Client: What surface of the target does this antibody cover?

Consultant: Mostly helical surface, rich in charged side chains around a small aromatic patch, along with the C-terminal tail. The target is the cell division protein ZapA from Thermodesulfobacteriota. All structures and binding outcomes here come from computation, and none is measured.

Client: The target sequence is: MKRLTIRFFDIDYVIKTDAQEDYVQKIASFIEDKVREISKVESSIVVPRSFLLAMLKITDDYFRVEKDFEEFKDRAEERSNRLLQILESSLKENESFSSGDGTRREEFGTEELEDSFKHR

The starting antibody Fv is: VH: QVQLVQSGPEVKKPGTSMKISCKASGFIFSDYSIQWVRQARGQRLEWIGWIDPESGETNYAQKFQERVTITRDMSTSTAYMELSSLRSEDTAVYYCAAKRKGPSGFRYWGQGTLVTVSS VL: DIQMTQSPSSLSASVGDRVTITCRASQSVFSKLNWYQQKPGRAPKLLIYAVFRLASGVPSRFSGSGSGTDFTLTISSLQPEDFATYYCQQYSSYPSTFGQGTKLEIK

Predicted starting complex, target first:
Amino acid sequence: MKRLTIRFFDIDYVIKTDAQEDYVQKIASFIEDKVREISKVESSIVVPRSFLLAMLKITDDYFRVEKDFEEFKDRAEERSNRLLQILESSLKENESFSSGDGTRREEFGTEELEDSFKHR
Amino acid sequence: QVQLVQSGPEVKKPGTSMKISCKASGFIFSDYSIQWVRQARGQRLEWIGWIDPESGETNYAQKFQERVTITRDMSTSTAYMELSSLRSEDTAVYYCAAKRKGPSGFRYWGQGTLVTVSS
Amino acid sequence: DIQMTQSPSSLSASVGDRVTITCRASQSVFSKLNWYQQKPGRAPKLLIYAVFRLASGVPSRFSGSGSGTDFTLTISSLQPEDFATYYCQQYSSYPSTFGQGTKLEIK
């Protein structure tokens, strides 16, 4: 755990984390932009440190889940395509119909759907 | 393997319509919006509109609103874009792209369809 | 419409160089900015979304930063396959708009 100084709405906060400083600052800037989308903020906003830490953690958890989900979908699509290749090779030898699509479906978080709806 | 396969090149006369197909495979069609973008030679990409395959909802750039229709067929995982009243300025490569719902970009792209409008 | 202006319009660089491309929006697009790579005769490829998020399969030498109106794409150590045209895209307001592109050529 190391001490990082991050800037949030022009106020510096010292936090303890194992995360990279560049990444933490990018998350903070992302949160600033979300706040600005909701309300017109033209000056500094001072928030309790615990609120900032919670927002950073929630946003980081969201990005990790999104990344894990993307990777899981990629692996599922790869497995489905590989299975189809095996089945097609076998069916070509026997001249039978190829069948089935092994692609898997997964559930999504609600916040991504809200943003997608706005900008679809 | 993920693919968006578009219909082949078209040569059209001014005042006519063109319709491009975009067949998706290798991903869940309803999880993505299908976006349409064009690029004239030497020019920047220009967004046309999108369709949500699940609901059929569309959104068009105002520039194209009176001339564009985007549709889809869920049974074939295919989206279509029709542009009417063609002009020479509509000569471009037309792309379909898939965007995952949420704060994301256009992740999968079709190969492009050249549409030439000449008098 | 939000106008997106890239700088430079073109540049020449050598393999191994660090390259920075900028994109400026005519008004705030918040964090709603993507970067694409396009090679001649091919469709664009998504590199970065939401300013700094790498798309799946994109090498870590690519990075993005910025917020509001000013954004950068950085390639930390240029590789032969990175010679292409790069576009930024905003999706904050309809219509979504793209920059004019930055052509990256071999020196």

Consultant: H: and L: mark the binder's heavy and light chains, each numbered sequentially, and target residues have no prefix. Each trial modifies the running best and is compared with it.

Client: What comes of the first trial, L:Phe52→Trp with L:Ser92→Asn?

Consultant: It is expected to reduce affinity sharply. L:Phe52 rests against the target's Tyr23, Lys26 and Phe63, while L:Ser92 only grazes His119. The larger indole may not fit that patch, but the variant has no reliable modelled placement, and neither mutation is tested alone.

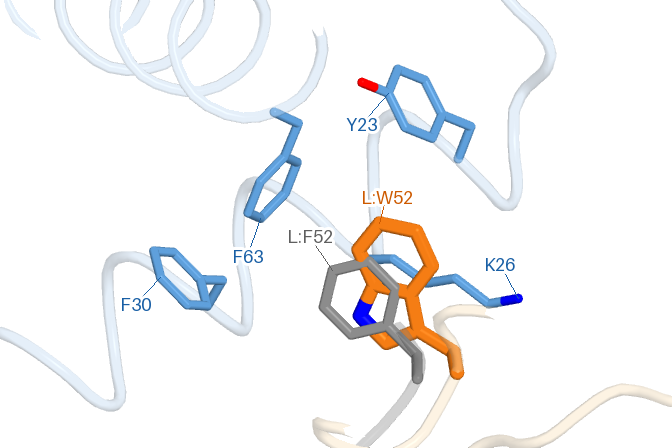
L:Phe52→Trp, with the old side chain gray, the new one orange, and target Tyr23, Lys26, Phe30 and Phe63 blue. Dashes in these pictures mark polar contacts in a single prediction; the text goes by what most predictions agree on, which may be fewer bonds.

Client: And H:Ile28→Val with H:Pro103→Gly?

Consultant: That pair is far inferior by the score. H:Ile28 has no lasting contact and H:Pro103 merely brushes Tyr62, Glu66 and Asp115, so contacts explain little. The variant cannot be placed with confidence, perhaps because glycine loosens a CDR-H3 loop that proline stiffens.

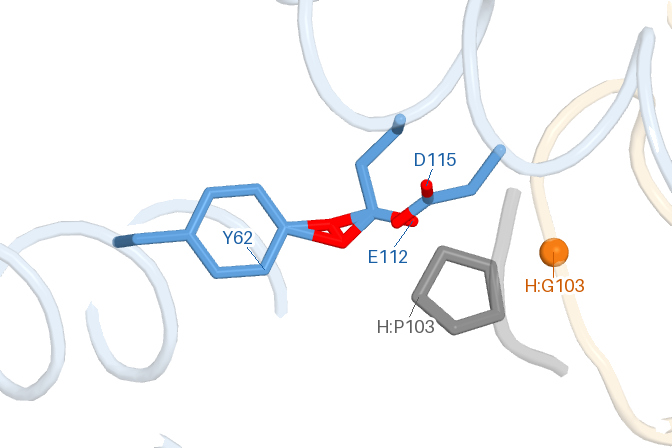
H:Pro103→Gly, overlaid on the earlier pose, near target Tyr62, Glu112 and Asp115.

Client: How about H:Gly26→Tyr with H:Arg107→Lys?

Consultant: This is expected to enhance affinity and becomes the running best. Where glycine hardly reaches Glu77, tyrosine lies against Asn81, and lysine preserves arginine's salt bridges to Glu70 and Asp74. The added packing may contribute, though the pose also moves.

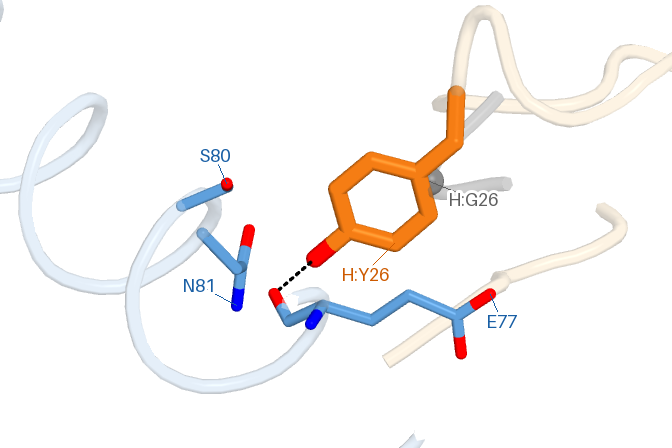
H:Gly26→Tyr beside target Glu77, Ser80 and Asn81.

Client: What does H:Asp31→Glu with L:Phe52→Tyr do?

Consultant: It is predicted to destabilize the complex severely, leaving no dependable pose. Beforehand, H:Asp31 pairs with Lys73, and L:Phe52 sits among Tyr23, Lys26, Phe30 and Phe63. A longer acid could misalign the salt bridge, or the added hydroxyl could be costly to bury.

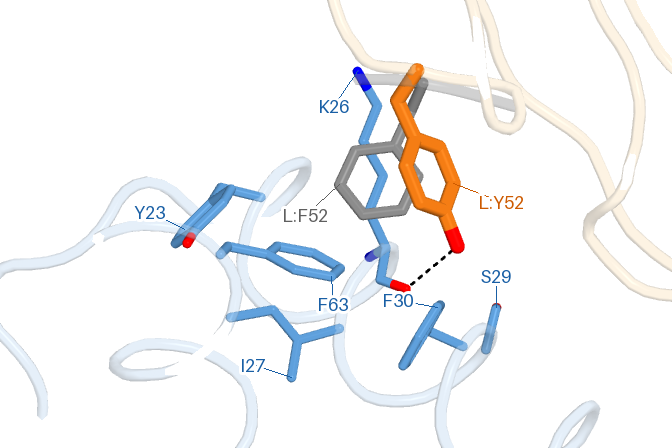
L:Phe52→Tyr among target Tyr23, Lys26, Phe30 and Phe63.

Client: In CDR-L1, what about L:Phe30→Tyr with L:Lys32→Pro?

Consultant: Together they are expected to hurt. Tyrosine keeps the packing against Asp33, Arg36 and Glu37, but proline gives up lysine's salt bridge to Glu37. The binder shifts, trading several heavy-chain contacts. Losing a polar partner for Glu37 is one plausible cause.

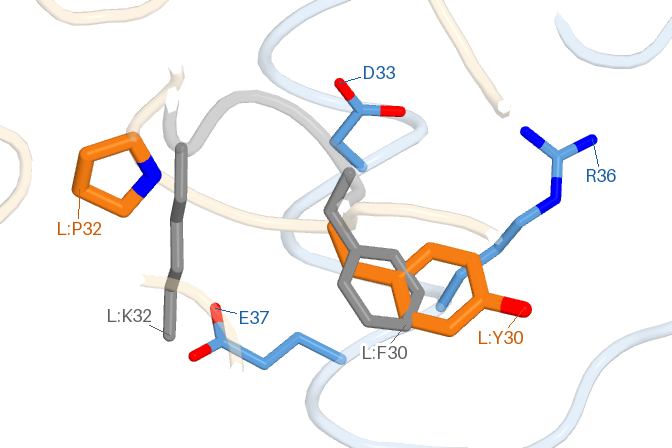
L:Phe30→Tyr and L:Lys32→Pro facing target Asp33, Arg36 and Glu37.

Client: And L:Ser31→His with L:Lys32→Asn?

Consultant: These are predicted to stabilize the complex, and both carry forward. Histidine retains serine's hydrogen bonds to Asp33 and extends its packing from Phe30 and Asp33 to Ser29. Asparagine replaces the Glu37 salt bridge with a hydrogen bond, suggesting that a charge is unnecessary there. As the pose adjusts, L:Ser67 bonds to Asp33, and H:Arg100 pairs with Glu66 and escapes the like charge of Lys73.

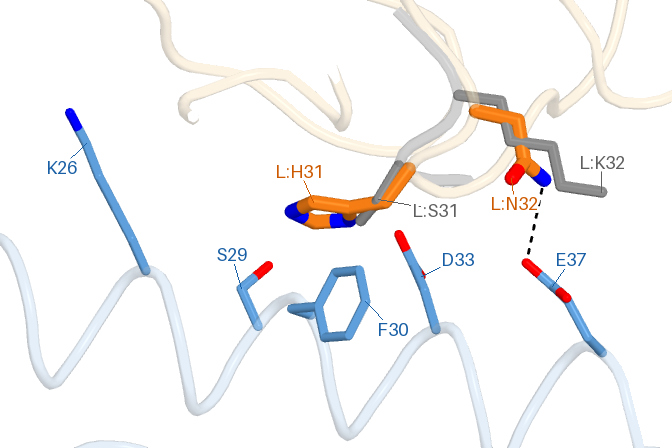
L:Ser31→His and L:Lys32→Asn with target Ser29, Phe30, Asp33 and Glu37.

Client: How does L:Asn32→Tyr with L:Phe52→Asp fare?

Consultant: It is expected to reduce affinity greatly. The original residues supply the hydrogen bond to Glu37 and the packing against Tyr23, Lys26 and Phe63, and no credible arrangement emerges without them. I suspect the aspartate, since a small charged group is a poor partner for aromatic rings.

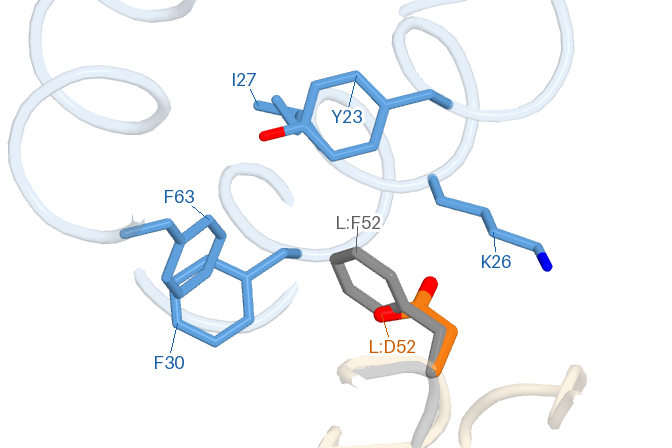
L:Phe52→Asp, overlaid on the earlier pose, with target Tyr23, Lys26, Phe30 and Phe63.

Client: What about L:Phe30→Leu with L:His31→Ser?

Consultant: By the score, it is far inferior. Leucine still meets Asp33, Arg36 and Glu37, and serine still bonds to Asp33. However, the packing against target Ser29 and Phe30 disappears, as does the bond from L:Ser67 to Asp33. Flat rings may cover this helix better than smaller side chains do.

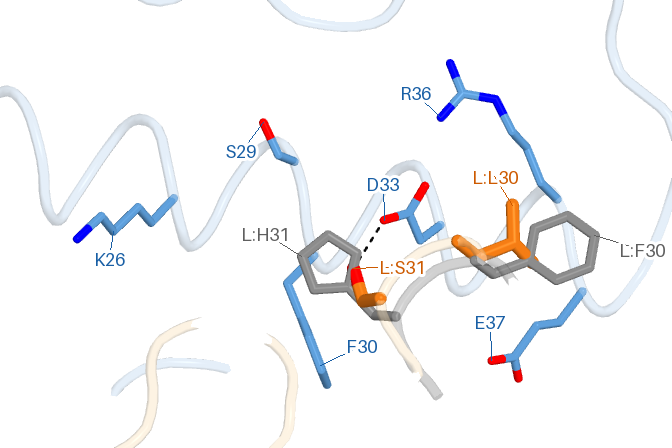
L:His31→Ser and L:Phe30→Leu with target Ser29, Phe30, Asp33, Arg36 and Glu37.

Client: And H:Tyr32→Lys with L:Asn32→Tyr?

Consultant: Predicted affinity is about unchanged, so the running best stays. The heavy-chain mutation trades a hydrogen bond to Glu70 and packing against Lys73 for a salt bridge to Glu77. L:Tyr32 keeps the bond to Glu37 and adds packing, while H:Arg100 loses Glu66 in the shifted pose. Gains and losses may cancel. Since L:Tyr32 is tolerated here, L:Asp52 looks the likelier culprit in the earlier pairing.

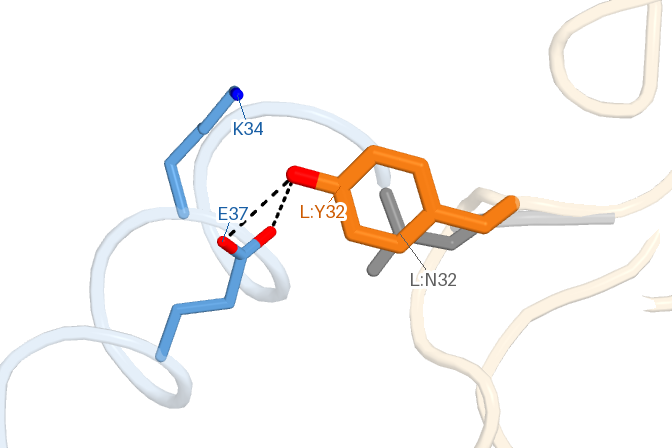
L:Asn32→Tyr near target Lys34 and Glu37.

Client: What happens with H:Phe27→Asn and L:Ser56→Val?

Consultant: The pair is expected to help and joins the running best. Phenylalanine offers Lys73 only a backbone hydrogen bond. Asparagine keeps it, packs against Lys73, and adds bonds to that residue's backbone and side chain and to Glu77, as suits an amide that both donates and accepts. Valine exchanges serine's bond to Asp74 for packing against Glu70 and Glu71. Either mutation could drive the gain, which comes despite L:Arg53 losing its salt bridge to Glu66.

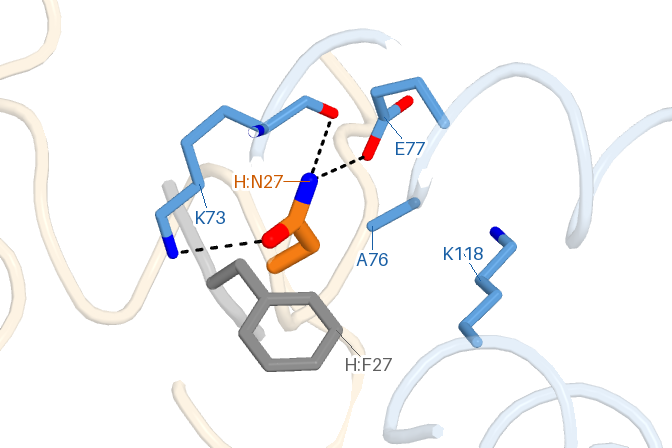
H:Phe27→Asn beside target Lys73, Ala76 and Glu77.

Client: How about H:Tyr32→Lys with L:Arg53→Met?

Consultant: That is predicted to destabilize the complex substantially. Methionine still touches Phe63 but cannot donate arginine's hydrogen bond to its backbone. H:Lys32 again abandons Glu70 and Lys73 for Glu77, the pose moves, and H:Asn27 loses backbone bonds with Lys73. The lysine's earlier appearance in a neutral pair casts suspicion on methionine, although the surrounding design has since changed.

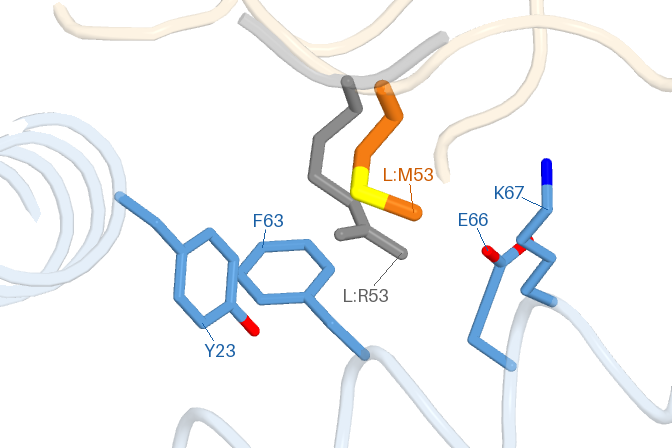
L:Arg53→Met with target Tyr23, Phe63, Glu66 and Lys67.

Client: And L:Phe30→Tyr with the framework mutation L:Tyr49→Val?

Consultant: This trial is inferior by the score. L:Tyr30 keeps phenylalanine's three partners, whereas valine loses both the hydrogen bond and the packing that L:Tyr49 gives Glu66. H:Arg100 also stops packing there. Valine is probably too short, but L:Tyr30 now appears in two losing pairs and may carry its own cost.

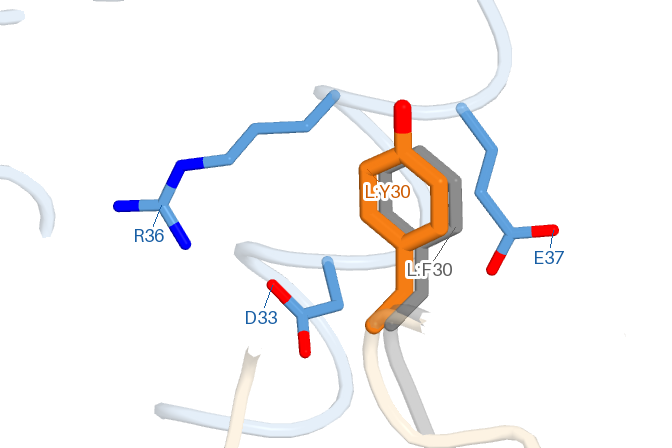
L:Phe30→Tyr against target Asp33, Arg36 and Glu37.

Client: What is the outlook for H:Arg100→Trp with L:Val56→Asn?

Consultant: They are expected to reduce affinity. Tryptophan lies against Phe69 and Lys73 but forfeits arginine's salt bridges to Glu66 and Glu70. L:Asn56 bonds to Asp74 in place of valine's packing, and H:Asn27 loses its bonds to Lys73. This acidic stretch seems to prefer a positive charge to a large ring.

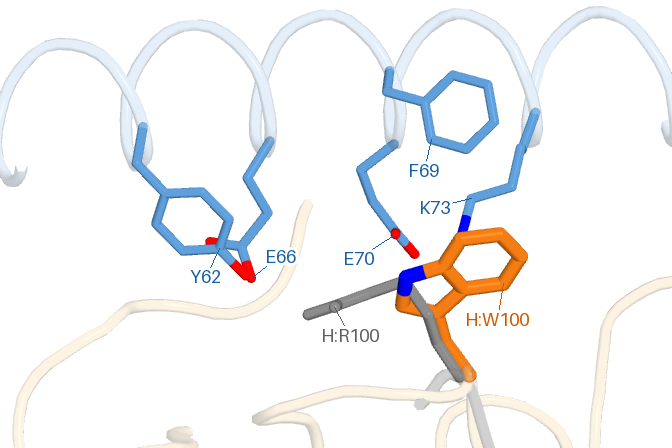
H:Arg100→Trp among target Glu66, Phe69, Glu70 and Lys73.

Client: In CDR-L2, what about L:Ala50→Arg with L:Arg53→His?

Consultant: They are expected to hurt badly, and the binder's position becomes uncertain. L:Ala50 only skims target Phe30, yet there may be no room for arginine. Histidine may also lack the reach that lets L:Arg53 bond to the backbone of Phe63.

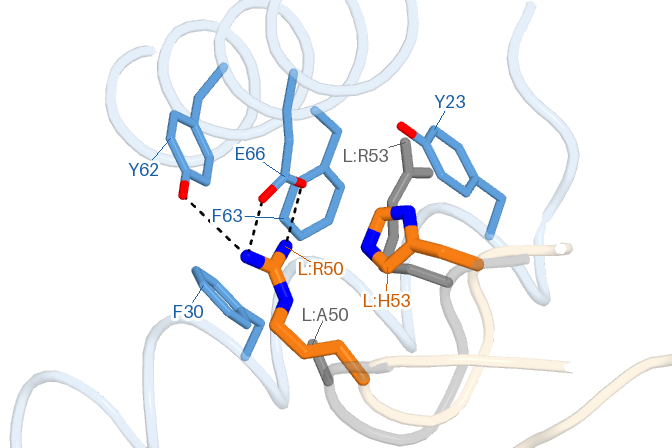
L:Arg53→His and L:Ala50→Arg near target Phe30, Tyr62, Phe63 and Glu66.

Client: And H:Asn27→Ser with H:Tyr108→Leu?

Consultant: These are predicted to destabilize the complex. Serine holds Glu77 but drops all of asparagine's contacts with Lys73. Leucine loses tyrosine's bond to Asp74 and its packing against Glu77, and the pose shifts. Both mutations thin the contacts along this helix, so both may contribute.

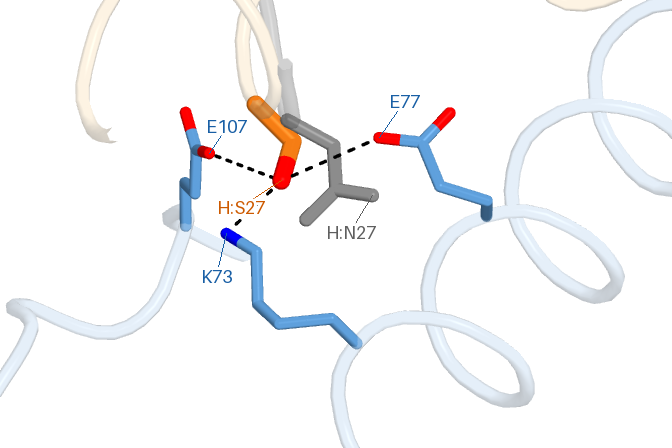
H:Asn27→Ser, with the old binder overlaid on the new pose, near target Lys73 and Glu77.

Client: How does L:Tyr49→Leu with L:Arg53→Phe compare?

Consultant: It is far inferior by the score, with no trustworthy pose to inspect. Neither new side chain can form hydrogen bonds, so those to Glu66 and the Phe63 backbone are presumably lost. Hydrophobic bulk alone seems insufficient here.

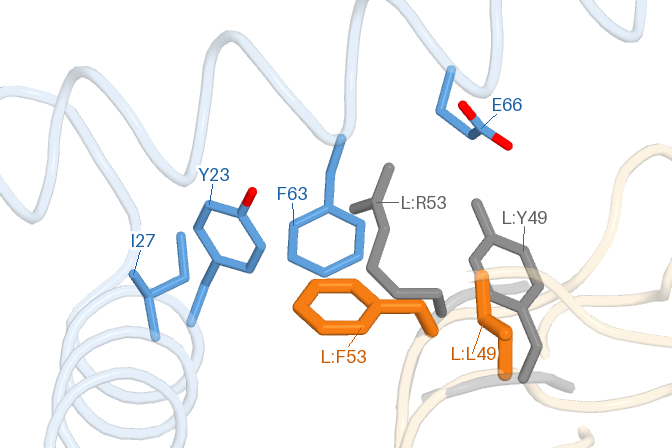
L:Arg53→Phe and L:Tyr49→Leu with target Tyr23, Ile27, Phe63 and Glu66.

Client: What about H:Asn27→Tyr with L:Phe30→Pro?

Consultant: That is expected to reduce affinity steeply, and no convincing complex is modelled. Tyrosine probably cannot reproduce asparagine's compact network with Lys73 and Glu77. Proline removes the aromatic ring covering Asp33, Arg36 and Glu37, and may distort the loop.

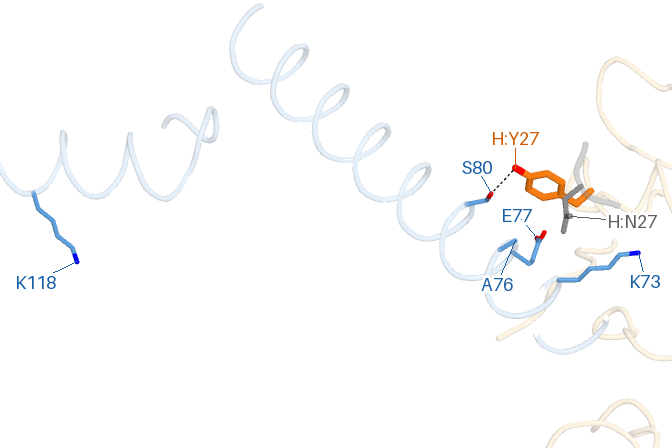
H:Asn27→Tyr beside target Lys73, Ala76, Glu77 and Ser80.

Client: Which design is best overall?

Consultant: The one carrying H:Gly26→Tyr, H:Phe27→Asn, H:Arg107→Lys, L:Ser31→His, L:Lys32→Asn and L:Ser56→Val. It is far superior to the start by the score, and its interface is predicted with confidence.

Its sequence is: VH: QVQLVQSGPEVKKPGTSMKISCKASYNIFSDYSIQWVRQARGQRLEWIGWIDPESGETNYAQKFQERVTITRDMSTSTAYMELSSLRSEDTAVYYCAAKRKGPSGFKYWGQGTLVTVSS VL: DIQMTQSPSSLSASVGDRVTITCRASQSVFHNLNWYQQKPGRAPKLLIYAVFRLAVGVPSRFSGSGSGTDFTLTISSLQPEDFATYYCQQYSSYPSTFGQGTKLEIK

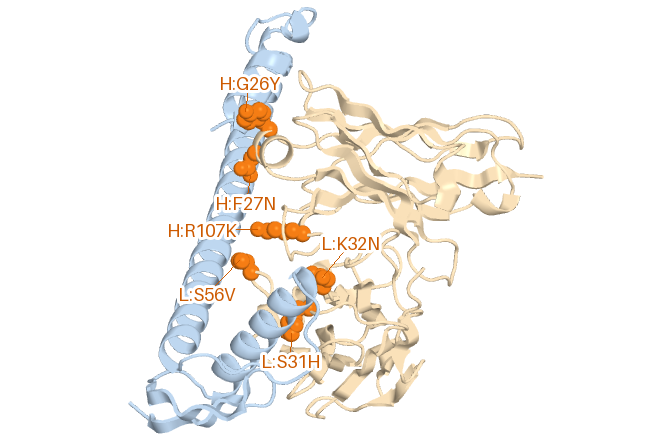
The final complex, with the target pale blue, the binder pale orange, and side chains that differ from the start as orange spheres.

Client: So what does this target want from a binder?

Consultant: Mutations come in pairs throughout, so individual preferences are inferences. On the light chain, the predictions favor rings: L:Phe52 in the patch of Tyr23, Lys26, Phe30 and Phe63, with L:Phe30 and L:His31 around Asp33. They also favor hydrogen-bond donors nearby: L:Asn32, or possibly tyrosine, for Glu37, L:Tyr49 for Glu66, and L:Arg53 for the Phe63 backbone.

Along the acidic stretch of Glu66, Glu70 and Asp74, they favor positive charges at H:Arg100 and H:Lys107, supported by H:Tyr108 and the small hydrophobic L:Val56. Lys73 and Glu77 suit the compact amide of H:Asn27, with H:Asp31 countering the lysine's charge.

The predictions argue against enlarging L:Phe52 or making it polar, shrinking the CDR-L1 rings, and removing the hydrogen bonds of L:Tyr49 and L:Arg53. They also discourage neutralizing H:Arg100, putting proline into CDR-L1, or exchanging H:Pro103 for glycine.